# Redesigning a minibinder for an MltR family transcriptional regulator

The target, an MltR family transcriptional regulator: MSTNQNGNNNPVMEKMNEFTEFWEQLADENDRGVALSAGEMFSELLKEMLLRKLSDTKESKALIEGFNAPIGTYSARIKLAYALSYITEDEKKDLECIRKIRNEFAHSWRKVSFEDTKVVAQCKNLIHCDEDLKSPLSHLYRPPREQFNIGCTKLSHALLTHYLQDV

The starting minibinder: MTEEEFEELKEWVVEELEEFLEEVEEEAEEGPSEDAEEIVDFLKKLIEKAKNSERNPSYLYNLYDEADFVADL

Structure prediction before any mutation:
């Protein structure tokens, strides 16, 4: 059902409400759950961005989502969005960092945590995780999980600005 | 992080969010819009979440970043 409601159908604010619920849900989640859920969230954002830029047809949807879609994976969606200049190089780099972190958690049957060396290194590579907070505690060390959450939050906001652009 | 440090962070985040809300409310008075009302309601929700937050510094930082982002819309 299409909802065309007067004055309250702001797609940015709808997405911001979804982000708020997402991060609240993850506040008590384990490391694997956080990494996997973040990877899925960004893959979905790229899917939505690409579909908005394509004609509203079954052919467009078949390219992006569904069984055997050529641009159905997170990696493929990153590549296409970058090739079309819908995301910046810095955004692409951070999306790839998140994909690598997600894969560390997804592909190991053994326990993985945000303290593992490979994950720590990728969290440090997140360009968007640099935060200049003026809080009284800005001098404290931030664990890699917190770096990840901050980087993901700021990246999601950067991507949302592209979501609003008319093309 | 100690309980005292966490409460200090929480107070700071609440204060910053309330300042963002005041800024948006002033702009809305100058030029009311549908977007301004949604942003005001969203910021009020974030303030309540920050006040009720328990020991999770990363969540408080997320609330700050979300408020900062929408205040500039």
């Amino acid at each position: 059902m299409s909802t065309n409601q007067n004055g309250n159908n702001n797609p940015v604010m709808e997405k911001m409400n979804e982000f708020t619920e997402f991060w609240e849900q993850l506040a008590d989640e384990n490391d694997r759950g956080v990494a996997l859920s973040a990877g899925e969230m960004f893959s979905e954002l790229l899917k939505e961005m690409l579909l908005r830029k394509l004609s509203d047809t079954k052919e467009s949807k078949a390219l992006i989502e569904g069984f055997n879609a050529p641009i159905g994976t997170y990696s493929a969606r990153i590549k296409l969005a970058y090739a079309l200049s819908y995301i910046t190089e810095d955004e692409k780099k951070d999306l790839e960092c998140i994909r690598k972190i997600r894969n560390e958690f997804a592909h190991s049957w053994r326990k993985v945590s945000f303290e593992d060396t490979k994950v720590v290194a990728q969290c440090k590579n997140l360009i968007h995780c640099d935060e200049d907070l003026k809080s009284p505690l800005s001098h404290l060390y931030r664990p890699p999980r917190e770096q990840f959450n901050i980087g993901c939050t700021k990246l999601s906001h950067a991507l949302l600005t592209h979501y609003l652009q008319d093309v | 992080m100690t309980e005292e440090e966490f409460e200090e962070l929480k107070e700071w985040v609440v204060e910053e969010l309330e300042e963002f809300l005041e800024e948006v409310e002033e702009e809305a008075e100058e030029g009311p819009s549908e977007d301004a009302e949604e942003i005001v309601d969203f910021l009020k929700k974030l303030i309540e979440k920050a006040k009720n937050s328990e020991r999770n510094p990363s969540y408080l930082y997320n609330l700050y970043d979300e408020a900062d982002f929408v205040a500039d819309l």

All structures and binding outcomes here are computed predictions, which only experiments could confirm.

## Round 1: E38Q

E38Q ranked about level with the starting design and was not kept. In the binder's second helix, Glu38 had rested against target Met13, whereas glutamine, similar in size but uncharged, only grazed Met13 and nearby Asn10. Neither the charge nor the closer contact seemed to matter much.

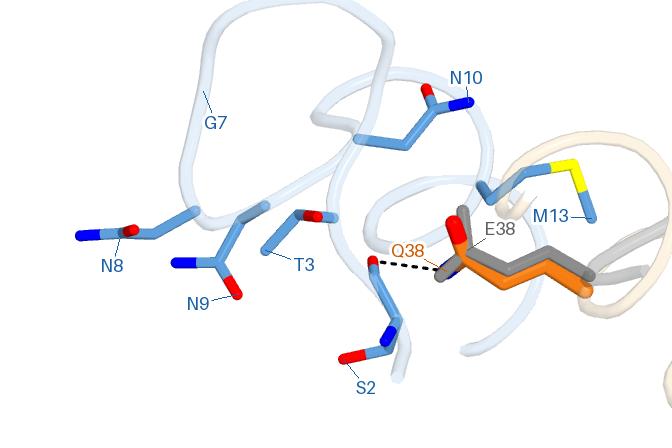
E38Q, with the old side chain in gray, the new one in orange, and target residues including Asn10 and Met13 in blue. Throughout, dashed lines are the polar contacts of just the one model drawn; the text follows the consensus of the predictions, so the two can differ.

## Round 2: M1L

M1L was computed to be neutral, so the starting design stood. At the binder's N-terminus, leucine lay against target Leu137 just as methionine had, one hydrophobic side chain standing in for another. New contacts elsewhere, with target Glu146 and Thr20, brought no apparent benefit.

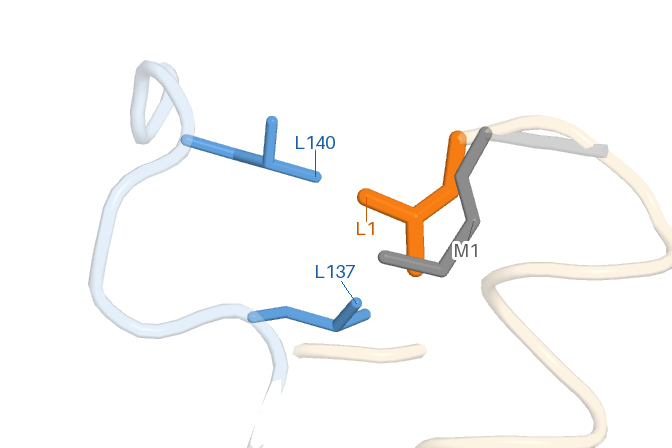
M1L beside target Leu137 and Leu140.

## Round 3: E34K + F42L + Y61F

E34K + F42L + Y61F ranked far lower and was discarded. In helix 2, binder Phe42 had spanned target Met13, Met16 and Asn17, but the smaller leucine reached only Met13. Binder Lys45 also lost its hydrogen bond to target Asn17. The binder's new Phe61 still met target Ile150, and its loop residue Lys34 made no lasting contact. Losing the ring at position 42 was a plausible cause, though it was not tested alone.

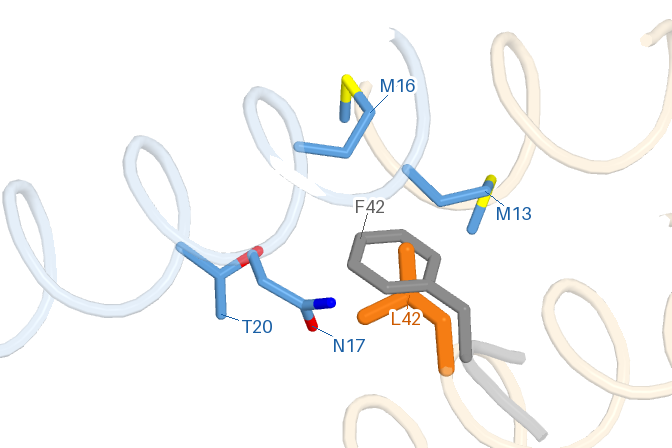
F42L with target Met13, Met16, Asn17 and Thr20.

## Round 4: D35V + P57K + F69I

By the model, D35V + P57K + F69I made binding much less likely, and the set was dropped. Binder Val35 could not replace aspartate's hydrogen bond to target Asn10, and binder Lys57 only skimmed target Pro143. In helix 3, binder Phe69 had nestled against target Met16, His157 and Leu160; isoleucine kept His157 but traded the others for Thr153 and Lys154. New hydrogen bonds elsewhere apparently could not compensate.

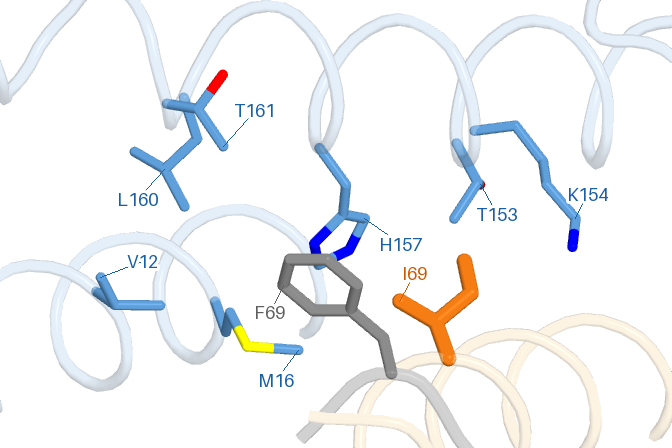
F69I among target Met16, Thr153, Lys154, His157 and Leu160.

## Round 5: Y64M

Y64M was computed to be unfavorable, and tyrosine stayed. Binder Tyr64, in helix 3, had no persistent target contact, and methionine merely brushed target Asp132. The contacts did not explain the decline.

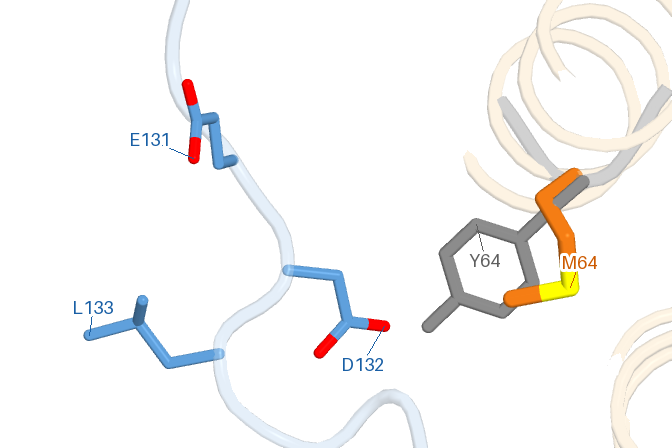
Y64M near target Glu131, Asp132 and Leu133.

## Round 6: N56F + Y61I + E66L

N56F + Y61I + E66L ranked far below the starting design and was rejected. Each new binder side chain found target partners: Phe56 met Ala27 and Glu146, Ile61 met Leu133 and Ile150, and Leu66 met Phe19, Thr20 and His157. However, the hydrogen bonds from binder Asn56 to the target's Ala27 backbone and from binder Glu66 to target Thr20 were gone. Hydrophobic contact may have been a poor exchange on this partly polar surface.

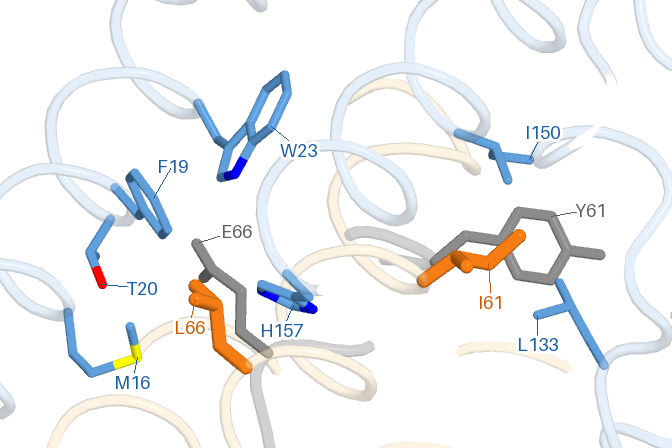
E66L and Y61I with target Phe19, Thr20, Leu133, Ile150 and His157.

## Round 7: F42I + P57K + L73P

F42I + P57K + L73P was computed to be strongly unfavorable and was set aside. The binder could no longer be placed reliably on the target, leaving no new contacts to interpret. The substitutions removed both the binder's Phe42 ring and its Leu73 side chain, which had touched target Val12, but their separate effects were unknown.

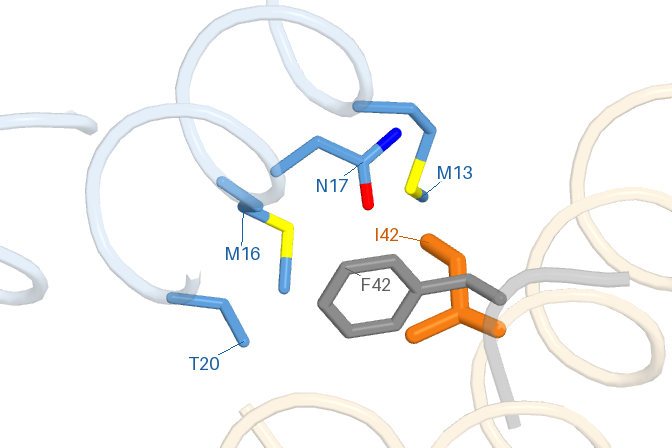
F42I alongside target Met13, Met16 and Asn17.

## Round 8: Y61R

Y61R ranked higher and became the best design so far. In binder helix 3, arginine preserved tyrosine's contact with target Ile150. It also came close to the target's positive Arg142 and Lys154, while contacts with target Asn149 and Trp23 disappeared elsewhere, so the gain had no obvious source. Possibly the long, positive side chain suited the target's nearby acidic loop, Asp130 to Asp132, enough to outweigh the repulsion.

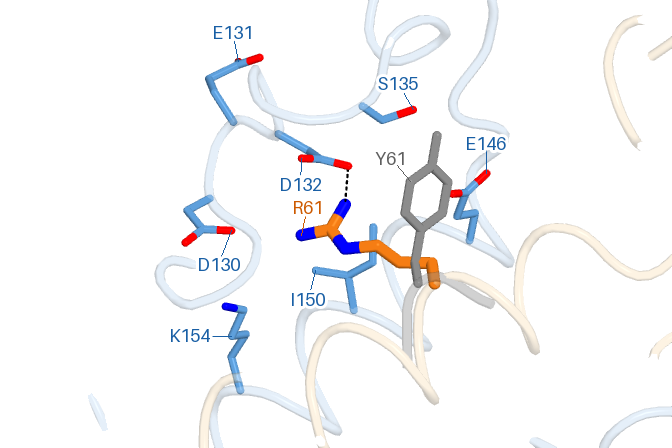
Y61R with target Asp130, Glu131, Asp132, Ile150 and Lys154.

## Round 9: E38Q

Added to the Y61R design, E38Q left the ranking essentially unchanged and was not adopted. Here binder Glu38 had hydrogen-bonded to target Asn8. Glutamine bonded to the target's backbone at Asn8 and Asn10 and leaned on Asn9, but engaging more of this loop gave no predicted advantage.

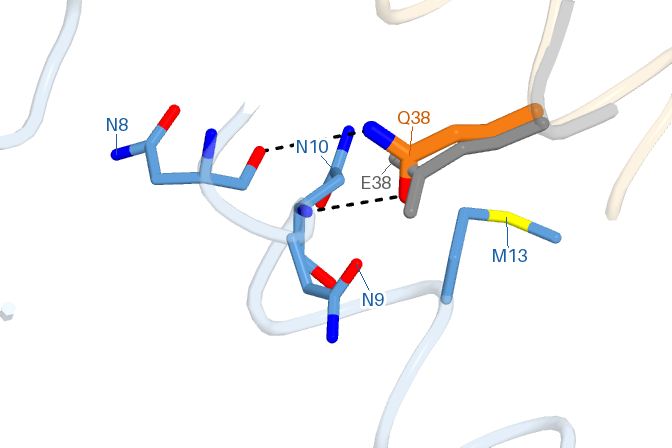
E38Q next to target Asn8, Asn9, Asn10 and Met13.

## Round 10: Y64L

With Y64L, the design was less likely to bind, by the model, and the substitution was dropped. Neither side chain held a stable contact with the target. Since methionine had also fared worse here, tyrosine may have supported the binder's own structure, although the interface contacts could not establish that.

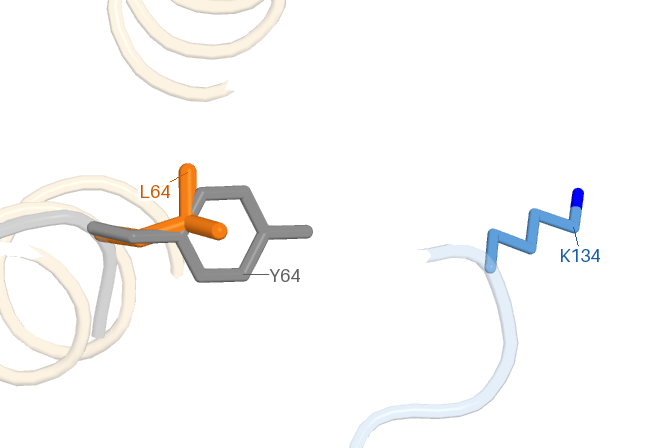
Y64L and target Lys134.

## Round 11: S58E

S58E made little computed difference and was left out. Near the start of helix 3, binder Ser58 had only lightly touched target Glu146 and Asn149. The longer glutamate settled against Glu146, where bringing two negative charges together may have cancelled any benefit from closer packing.

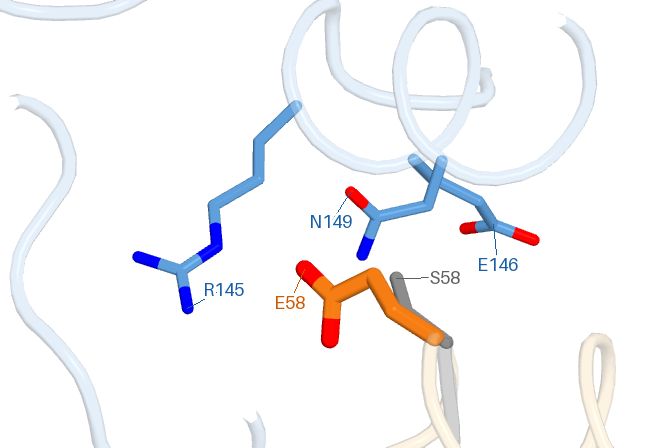
S58E beside target Arg145, Glu146 and Asn149.

## Round 12: E66H

E66H was computed to be favorable and joined Y61R in the best design so far. In helix 3, binder Glu66 had touched target Met16 and hydrogen-bonded to target Thr20. Histidine fitted against both, and also against target His157, which became its hydrogen-bond partner. Its polar ring probably suited this mixed patch by combining packing with hydrogen bonding, whereas the leucine in round 6 could offer only packing.

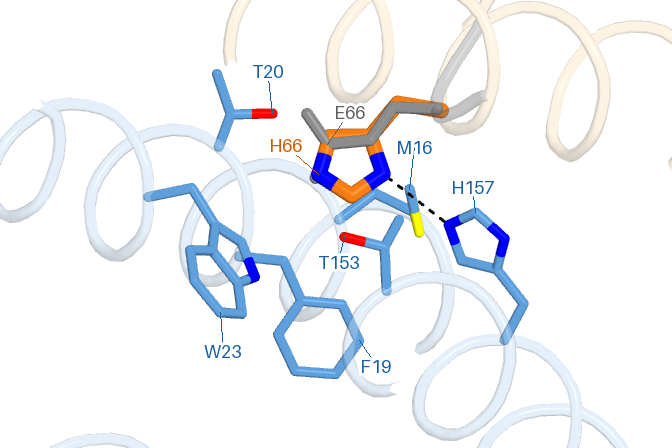
E66H among target Met16, Thr20, Trp23 and His157.

## Round 13: W12Y + R61Y + D65Q

W12Y + R61Y + D65Q ranked lower than the best design so far and was discarded. In helix 1, binder Tyr12 stayed on the target loop that tryptophan had covered, adding hydrogen bonds to its backbone at Lys134 and Ser135. Restoring binder Tyr61 removed the bond that arginine by then made to the target's Glu131 backbone. Binder Gln65 exchanged a salt bridge with target Lys154 for a hydrogen bond to the target's Ile150 backbone. No single change could be blamed.

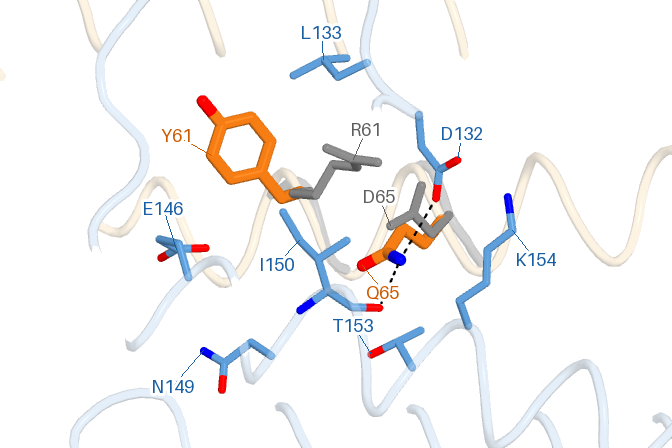
D65Q and R61Y with target Leu133, Glu146, Ile150 and Lys154.

## Round 14: K45Q

K45Q left the design about as likely to bind, by the model, and lysine was retained. Binder Lys45 in helix 2 had hydrogen-bonded to target Asn17, which glutamine scarcely reached. That bond appeared dispensable.

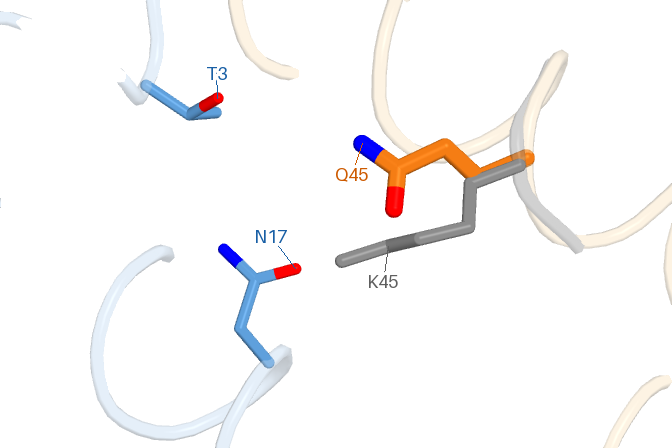
K45Q near target Thr3 and Asn17.

## Round 15: E5M + N56A + D65N

The combination E5M + N56A + D65N was computed to be unfavorable and was not kept. Binder Met5 lost glutamate's contact with target Leu137, and binder Ala56 lost the hydrogen bond to the target's Ala27 backbone. The binder's neutral Asn65 could not form a salt bridge with target Lys154. Together, these losses may have outweighed a new salt bridge between binder Arg61 and target Glu146.

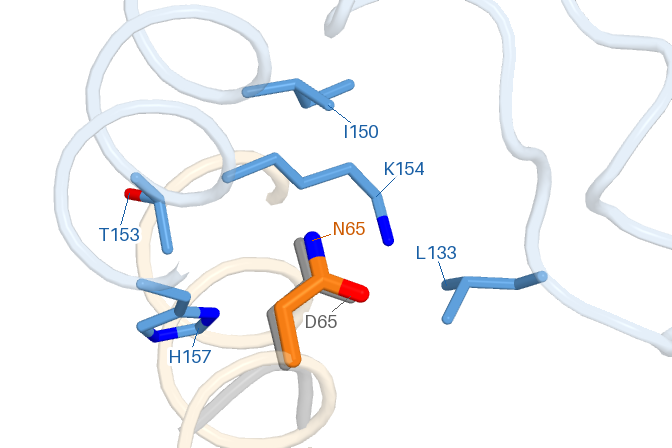
D65N with target Thr153, Lys154 and His157.

## Round 16: E34P + Y59F + N62T

E34P + Y59F + N62T made binding more likely, by the model, and all three were carried forward. In helix 3, binder Phe59 kept tyrosine's contact with target Glu24 and also reached target Trp23. Binder Thr62 stayed against that tryptophan, as asparagine had, but hydrogen-bonded to target Asn149 instead of Thr153. Less polar side chains may have suited the tryptophan better. Binder Pro34 made no sustained target contact but could have stiffened its loop, so the credit belonged to the set.

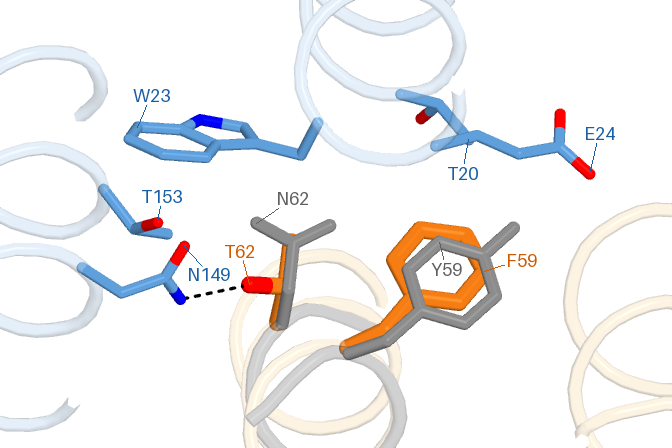
Y59F and N62T with target Trp23, Glu24, Asn149 and Thr153.

## Round 17: A36L + E38Q + D65Y

A36L + E38Q + D65Y ranked alongside the best design so far and did not replace it. Binder Leu36, like alanine, stayed off the target, while binder Gln38 again bonded to the target's backbone at Asn8 and Asn10. Binder Tyr65 gave up the salt bridge but lay against target Glu131, Leu137 and Lys154, hydrogen-bonding to Glu131. The salt bridge thus seemed replaceable when other contacts were gained.

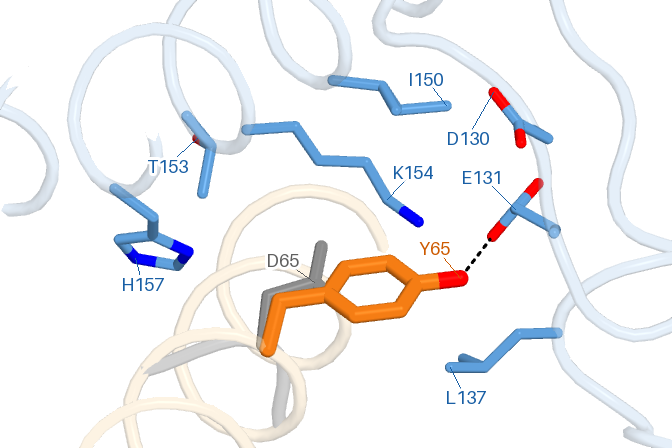
D65Y among target Glu131, Leu137 and Lys154.

## Round 18: N56S

N56S was computed to be neutral and was not adopted. In this design, the binder's loop residue Asn56 made only glancing contact with target Ala27, and serine did the same.

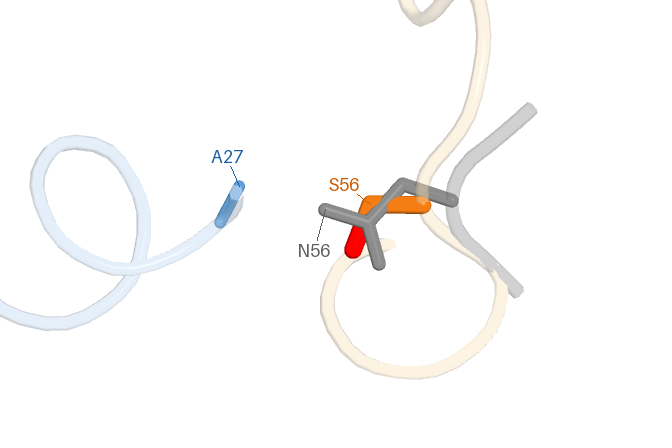
N56S beside target Ala27.

## The final design: E34P + Y59F + Y61R + N62T + E66H

The best design overall came from round 16. It ranked far higher than the start, and its interface was predicted with confidence.

Its sequence: MTEEEFEELKEWVVEELEEFLEEVEEEAEEGPSPDAEEIVDFLKKLIEKAKNSERNPSFLRTLYDHADFVADL

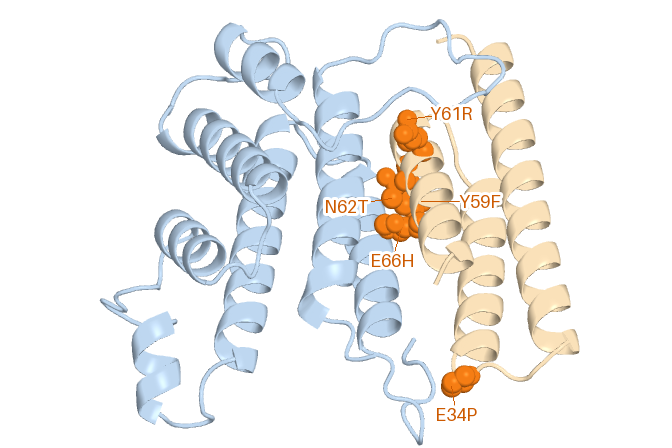
The final complex, with the target in pale blue, the binder in pale orange, and the side chains changed from the start as orange spheres.

## What this target wants from a binder

The predictions favor an interface built around binder helix 3, with the clearest evidence at positions 61 and 66, where single substitutions helped. Position 61 favors a long, positive side chain: in the final complex, arginine lay against target Leu133 and Ile150, formed a salt bridge with Asp130 and bonded to the Glu131 backbone. Position 66 favors histidine, a ring able both to pack and to hydrogen-bond beside target Met16, Thr20 and His157.

Combined substitutions give more tentative support to binder Phe59 and Thr62 around target Trp23, accompanied by Pro34 in the binder's loop. They also suggest keeping the broad rings of binder Phe42 and Phe69 around target Met16. Binder Trp12 covered the target loop from Leu133 to Pro136, and binder Asp65 paired with target Lys154, though neither was shown to be essential.

The predictions argue against aliphatic replacements for the binder's aromatic residues at 42, 64 and 69, with only position 64 tested alone, and against removing several polar contacts at once. Binder positions 1, 38, 45, 56 and 58 tolerated the single substitutions tried, but extra contacts at these positions did not by themselves improve predicted binding.